# Designing a nanobody against KdsC

The target is the bacterial 3-deoxy-D-manno-octulosonate 8-phosphate phosphatase KdsC.

Target sequence: MYNGLTERARAIRMVITDCDGVLTDNGVYYGAEGEILKRFSIRDGMGVERLRTLAGIATGIVTGEQSPSIRRRAEKLGIEECHLGISDKAAVLQSIACRRTLPLAAIAYIGDDINDLGAMSLAGLCACPTDALPEVKNRADFICTQAGGHGAFREFAELILAAHIKS

Starting nanobody, numbered sequentially along the chain: QVQLVESGGGLVQAGGSLRLSCAASGSIKNANQAGWYRQAPGKQRELVAAIDIPGKIYYADSVKGRFTISRDNAKNTVYLQMNSLKPGDTAVYYCNLFFATKGGYAQYWGQGTQVTVSS

Co-folded model of the target and the binder:
Amino acid sequence: MYNGLTERARAIRMVITDCDGVLTDNGVYYGAEGEILKRFSIRDGMGVERLRTLAGIATGIVTGEQSPSIRRRAEKLGIEECHLGISDKAAVLQSIACRRTLPLAAIAYIGDDINDLGAMSLAGLCACPTDALPEVKNRADFICTQAGGHGAFREFAELILAAHIKS
Amino acid sequence: QVQLVESGGGLVQAGGSLRLSCAASGSIKNANQAGWYRQAPGKQRELVAAIDIPGKIYYADSVKGRFTISRDNAKNTVYLQMNSLKPGDTAVYYCNLFFATKGGYAQYWGQGTQVTVSS
């Protein structure tokens, strides 16, 4: 692990994630009445739980999407910070940090697309899935080996946990 | 326990400069982030500038190019050089240190120093 990466990971007290392209594979299922389903990875869900239970690290979701399935998934995982319909992810990340009295150095962010770059630039540690856009990979402090919706979030969660529990 | 004391604030005309200092009562070498925040009357506290380990620096868009944050580990002091000041920079400025600790974190805040920029 890159030296600065471990030190940054040790400082993290909250992980904020985009939804589509990170927690999902960017796929949506449409029927005659519109979007029906999104698919989420169980491995990522365990990442949320392990961050919370092993290190006291909360997870939040910030997304431009308003899909009800995202809110239901957040509820299932005990995610209190679930911000849907967001156009300015960087502003919301700052708002979350302010309300929780956390510096930006304590916030990690994982995103996959151009609209994540602002939030990634603010976060103390930023990551992306292996299938993120090239511009996003160029900004990321850590590029996951796993794809969005296929364990990328879990991989990032385990990187952070390793710095906190050294297991 | 670290105590922070800000100094260097005051009244200055638009276009002028001030240098804020934040003296820490203990070592700042291992602070994961040192930062300057400000709060104008009736507004929320906002981050102005921060420097972390290993050295990533943040500036709010409204101050980029005009303000410079630095730290002197030997003197346990954090600085904010403020040039080309505008009336909109008027606020109480607060110093903050953040330390990651085993199993948690510690944060320390100064009492604040008033900066007033007259037109």

All structures and effects described here come from computation rather than experiment.

## 1. Q33L/A100T

In the nanobody's CDR1, Q33 rests on target A105 and hydrogen-bonds to its backbone. In CDR3, A100 contacts target A11. Is Q33L/A100T an upgrade over the starting design?

Prediction: No, it's a large downgrade. The variant cannot be placed reliably on the target. Leucine cannot make glutamine's side-chain hydrogen bond, a plausible cause, though the bulkier threonine may contribute.

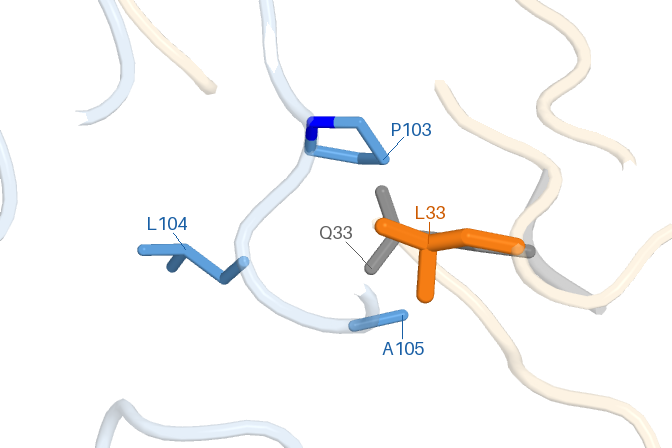
Q33L overlaid on the earlier pose near target P103, L104 and A105, with the old side chain gray, the new one orange and target residues blue. Dashes in these pictures mark polar contacts in a single prediction; a bond that most other predictions lack is treated as absent in the text.

## 2. Q33N/P54T/F98Q

Besides Q33's bond to target A105, this variant alters CDR2's P54, which grazes target R8, and CDR3's F98, which lies against target P103 and A106. Is it going to bind worse?

Prediction: Yes, much worse, and no convincing binding arrangement emerges. Asparagine may be too short to reach the target backbone, while glutamine at 98 puts a polar group against nonpolar side chains.

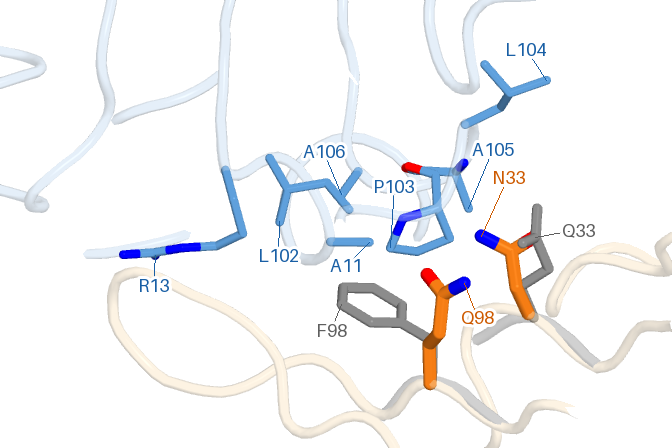
F98Q and Q33N overlaid on the earlier pose near target P103, L104, A105 and A106.

## 3. I53L/F98V

CDR2's I53 leans on target E7, and F98 covers target P103 and A106. Is I53L/F98V likely to be harmful to binding?

Prediction: No, likely beneficial, and it becomes the best design so far. L53 meets target R8, and V98 retains target P103. Nanobody N32 and Q33 gain hydrogen bonds to the backbone of target E7 and L104, respectively, although Q107 loses its bond to target T101. Both replacements stay hydrophobic and may let the loops settle closer.

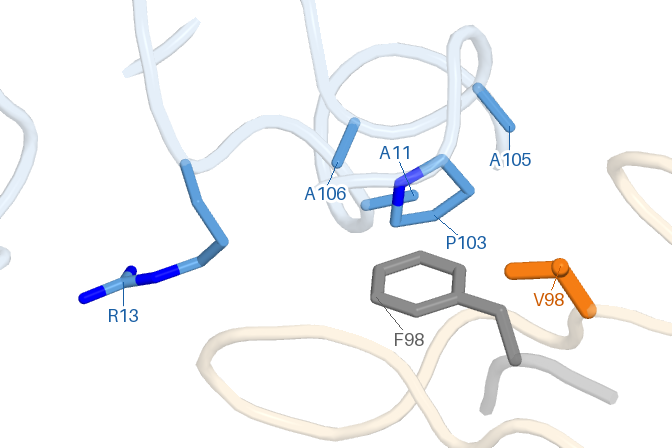
F98V beside target P103, A105 and A106.

## 4. D52G/G103S/Y105D

CDR2's D52 forms a salt bridge with target R8. In CDR3, G103 skims target R10, R13 and H164, while Y105 spreads across target R13, L102, P103 and A106. Is D52G/G103S/Y105D an upgrade over the best design so far?

Prediction: No, it's a steep downgrade, with the nanobody's position left uncertain. Removing a salt bridge and replacing a broad ring with a small charged group could each be costly.

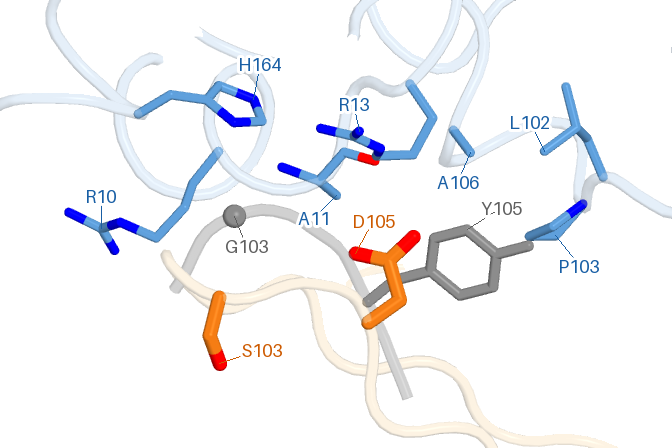
Y105D and G103S overlaid on the earlier pose near target R10, R13, L102, P103 and A106.

## 5. A100V/G103E

Nanobody A100 touches target A11, and G103 sits at the edge of target R10, R13 and H164. Is the A100V/G103E variant going to bind worse?

Prediction: Yes, worse. V100 adds contact with target E7, E103's backbone bonds to target R13, and nanobody K56 pairs with target D141. However, the bonds recently gained by N32 and Q33 disappear, as does Y105's contact with target R13. Extra bulk in CDR3 may disturb more than it adds.

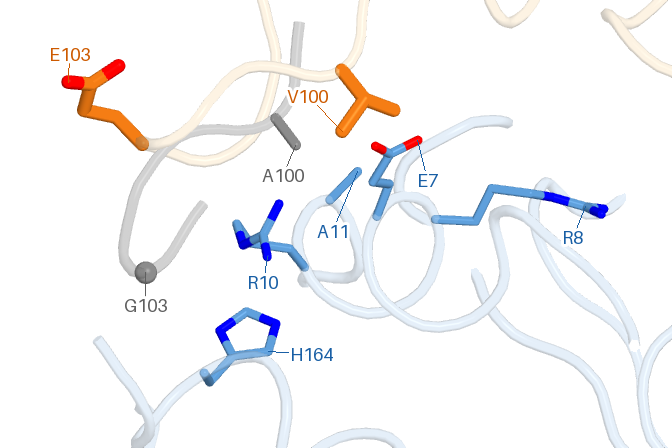
A100V and G103E near target E7, R10, A11 and H164.

## 6. N32D/V98L/Y105V

Nanobody N32 hydrogen-bonds to the backbone of target E7. V98 and Y105 both contact target P103, with the tyrosine also covering R13, L102 and A106. Is N32D/V98L/Y105V likely to be harmful?

Prediction: Yes, likely very harmful, and no dependable complex is modelled. Aspartate cannot donate a hydrogen bond as asparagine does, and it brings negative charge near target E7. Valine probably also covers too little of the tyrosine's patch.

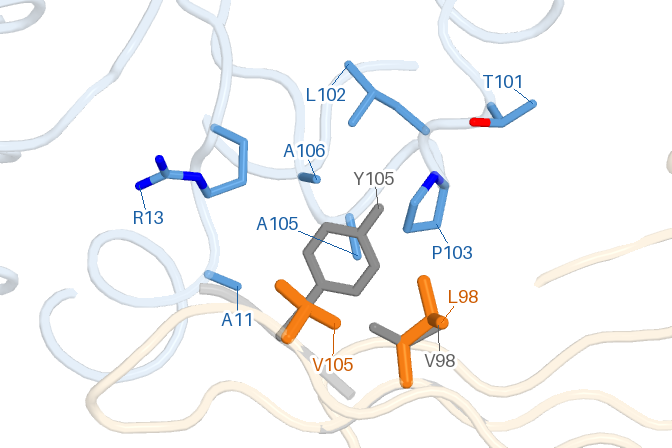
Y105V and V98L overlaid on the earlier pose near target R13, L102, P103 and A106.

## 7. G103E/G104R

These neighboring CDR3 glycines brush target R10, R13 and H164, and G104 also grazes target A11. Is G103E/G104R an upgrade?

Prediction: No, it's a major downgrade, and the docking becomes unreliable. Glycine permits backbone turns that other residues resist, so the loop may lose its shape. The new arginine could also be repelled by the target's arginines.

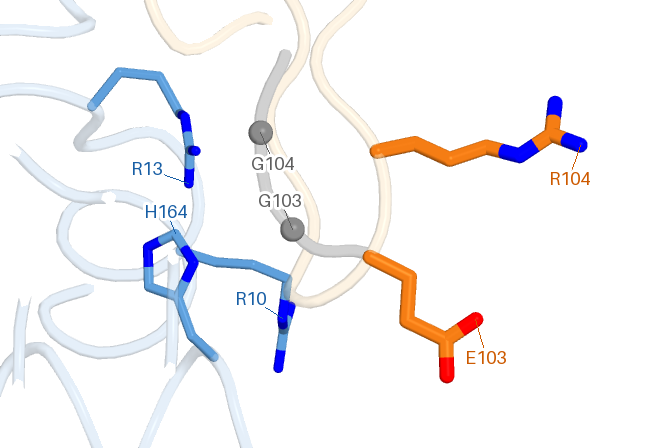
G104R and G103E overlaid on the earlier pose near target R10, R13 and H164.

## 8. N32I/A106S

Nanobody N32 bonds to target E7's backbone, while A106 in CDR3 has no lasting target contact. Is the N32I/A106S variant going to bind worse?

Prediction: No, better, so both mutations are carried forward. I32 nestles against target R8 and A105, L53 reaches target Y2, and K56 forms a salt bridge with target D141. Q33's bond to target L104 is among the losses. Added nonpolar contact is a plausible explanation, although S106, still away from the target, could help indirectly.

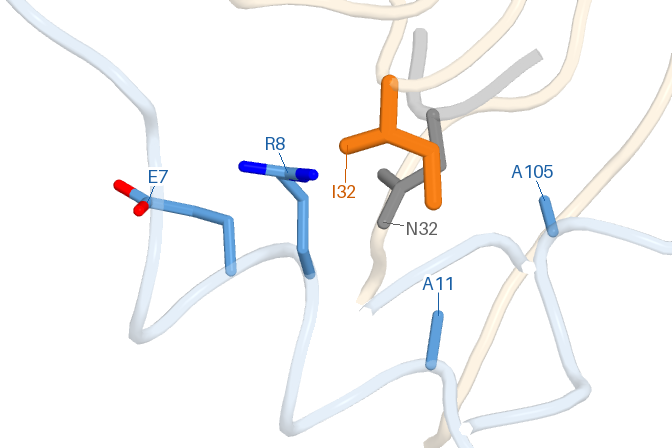
N32I among target E7, R8, A11 and A105.

## 9. N30D/L53I/V98F

CDR1's N30 makes no regular contact with the target. Nanobody L53 touches target Y2, N3 and R8, and V98 now rests on target A105. Is N30D/L53I/V98F likely to be harmful?

Prediction: Yes, likely very harmful. The nanobody shifts, bringing F98 onto target T101, L102 and P103 and restoring Q33's bond to target L104. I53 lies clear of the target, and I32 trades target R8 and A105 for P103. The gains may not repay those lost contacts.

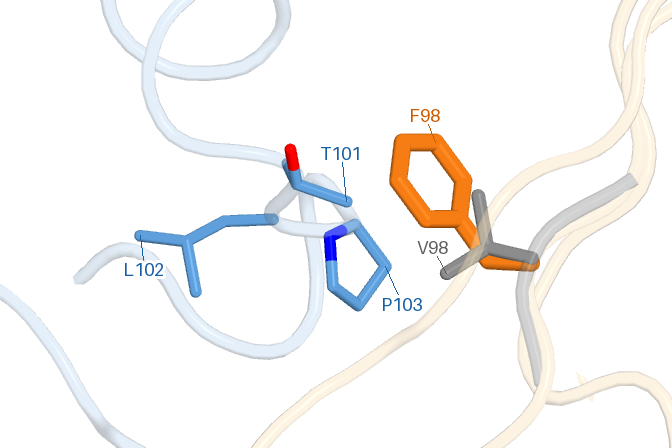
V98F near target T101, L102 and P103, with the old nanobody overlaid on the new pose.

## 10. A100R/T101D

In CDR3, A100 now contacts target E7, and T101 just reaches target R10. Is A100R/T101D an upgrade?

Prediction: No, it's a large downgrade. R100 bonds to target E7's backbone, but neither new charge finds a salt bridge. The nanobody moves, breaking D52's salt bridge and I32's contact with target R8. The long arginine may push it out of place.

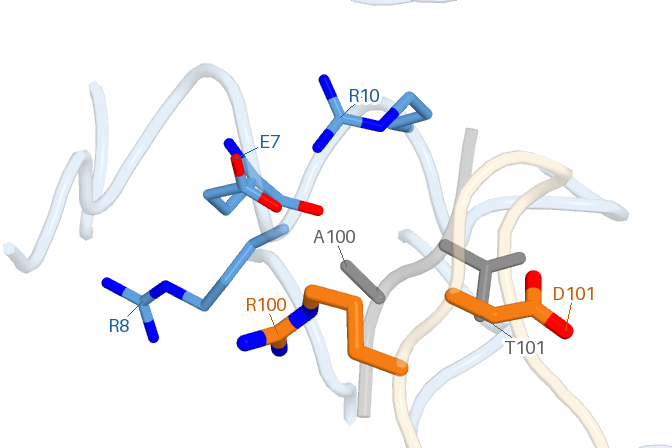
A100R and T101D near target E7, R8 and R10.

## 11. I32T/G104N

Nanobody I32 sits against target R8 and A105, and G104 lightly contacts target R10 and A11. Is the I32T/G104N variant going to bind worse?

Prediction: Yes, far worse, without a trustworthy placement on the target. Threonine offers less nonpolar surface than isoleucine. This is also another loss involving G104, which may need to stay small and flexible.

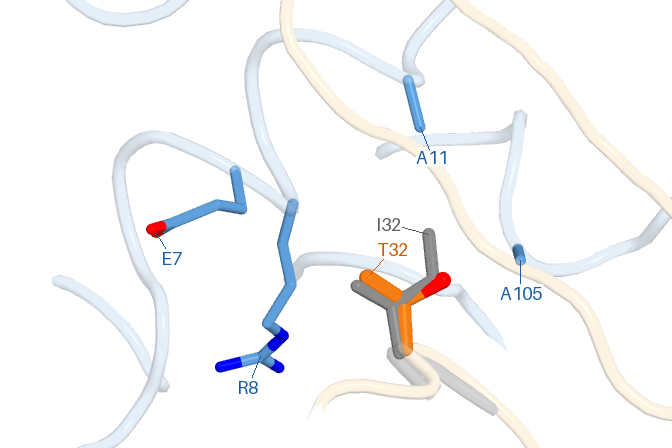
I32T overlaid on the earlier pose near target E7, R8, A11 and A105.

## 12. N30D/A34V/V98F

CDR1's N30 and A34 both lack steady target contacts, while V98 touches target A105. Is N30D/A34V/V98F likely to be harmful?

Prediction: Yes, likely very harmful. As in variant 9, the nanobody shifts, F98 meets target T101, L102 and P103, and I32 leaves target R8 and A105. D30 and V34 remain off the interface. Valine might crowd the nanobody's interior, but the contacts don't settle the cause.

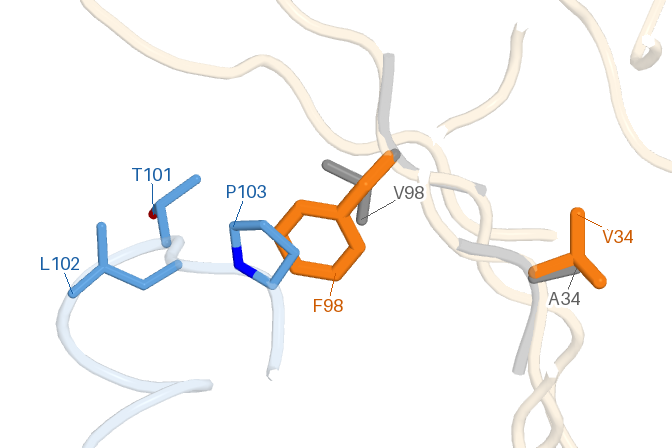
V98F and A34V with target T101, L102 and P103, the old nanobody overlaid on the new pose.

## 13. N30D/V98F/Q107A

Here the same mutations at N30, which is off the interface, and V98, on target A105, join one at CDR3's Q107, which contacts target P103. Is N30D/V98F/Q107A an upgrade?

Prediction: Yes, it's an upgrade, and it becomes the best design so far. The nanobody shifts again, and F98 covers target T101, L102 and P103. Q33 lies along target P103 and L104 and bonds to the latter's backbone, while A107 only grazes target T101.

Variants 9 and 12 share N30D/V98F and much of this rearrangement, so F98's contacts alone don't explain the gain. Alanine at 107 may make room for the ring, or L53I and A34V may have carried their own penalties.

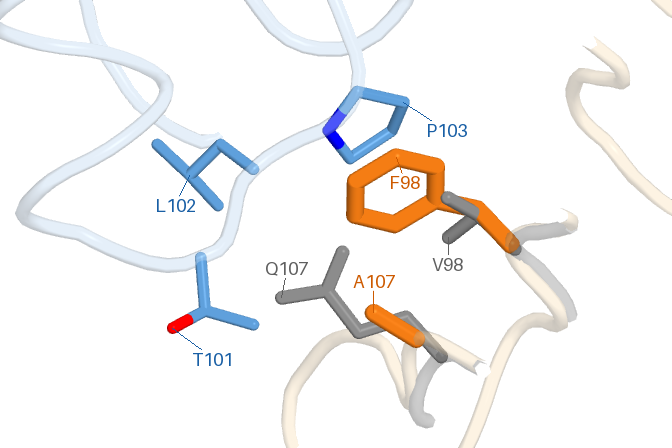
V98F and Q107A near target T101, L102 and P103, with the old nanobody overlaid on the new pose.

## 14. Q33R/D52S/F98I

Nanobody Q33 now bonds to the backbone of both target L104 and A105. D52 rests on target A105, and F98 spans target T101 to P103. Is the Q33R/D52S/F98I variant going to bind worse?

Prediction: Yes, much worse, and no clear binding mode remains. Arginine probably cannot reproduce glutamine's paired backbone bonds, and the smaller residues at 52 and 98 may leave gaps.

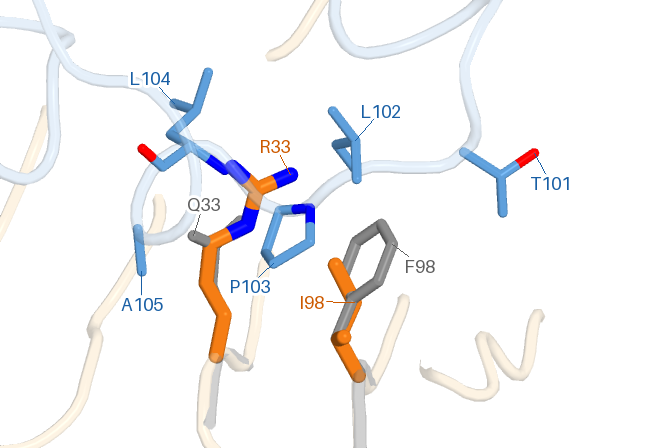
Q33R and F98I overlaid on the earlier pose along target T101 to A105.

## 15. D52V/Y58F/Y105F

In CDR2, D52 contacts target A105, and Y58 contacts target L104, L122 and G124. Nanobody Y105 lies on target R13, P103 and A106 and hydrogen-bonds to target A11's backbone. Is D52V/Y58F/Y105F likely to be harmful?

Prediction: Yes, likely very harmful. F105 keeps the ring contacts but loses the hydrogen bond. F58 trades target L104 and G124 for Q94, V52 makes only faint contact, and Q33 loses its bond to target A105. Hydrophobic surface alone seems a poor substitute for these polar groups.

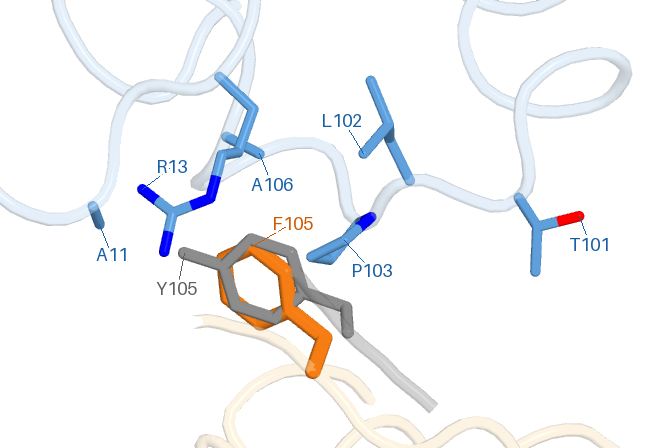
Y105F among target A11, R13, P103 and A106.

## What this target wants from a binder

The best design overall is variant 13, which carries N30D/N32I/I53L/A106S/Q107A, with F98 restored. It is predicted to bind far better than the start, through a confidently modelled interface.

Final sequence: QVQLVESGGGLVQAGGSLRLSCAASGSIKDAIQAGWYRQAPGKQRELVAAIDLPGKIYYADSVKGRFTISRDNAKNTVYLQMNSLKPGDTAVYYCNLFFATKGGYSAYWGQGTQVTVSS

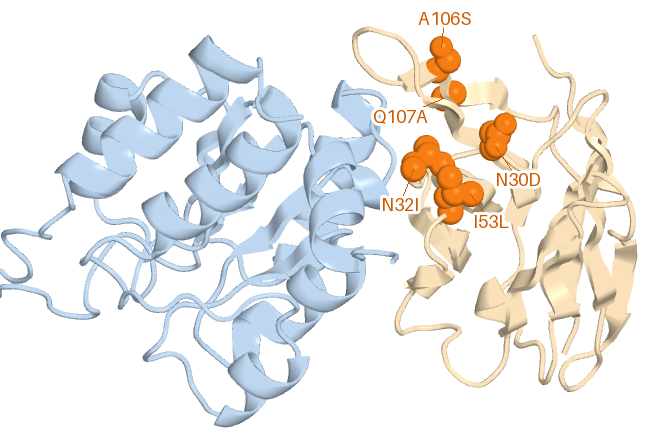
The final complex, with the target pale blue, the nanobody pale orange and side chains that differ from the start as orange spheres.

The predictions favor a binder that grips the target's T101 to A106 stretch with nonpolar contacts and backbone hydrogen bonds. Because mutations were always combined, the preferences at single positions are inferences.

Glutamine suits nanobody position 33, where it bonds to the backbone of target L104 and A105. Tyrosine suits 105, with its ring on target R13, P103 and A106 and a hydrogen bond to target A11. Position 98 favors a hydrophobic residue, either valine or, in the design with A107, phenylalanine. Isoleucine at 32 adds contact with target P103.

Around this center, nanobody Y58 and framework L47 cover target L104, and L47's backbone bonds to target Q94. D52 meets target A105, P54 meets target E7, and K56 bonds to target A123's backbone.

The predictions argue against replacing the nanobody's Q33, D52 or Y105, and against adding bulk or charge at its A100, G103 and G104. A new contact at one position often comes with losses elsewhere, so each mutation is best judged across the whole interface.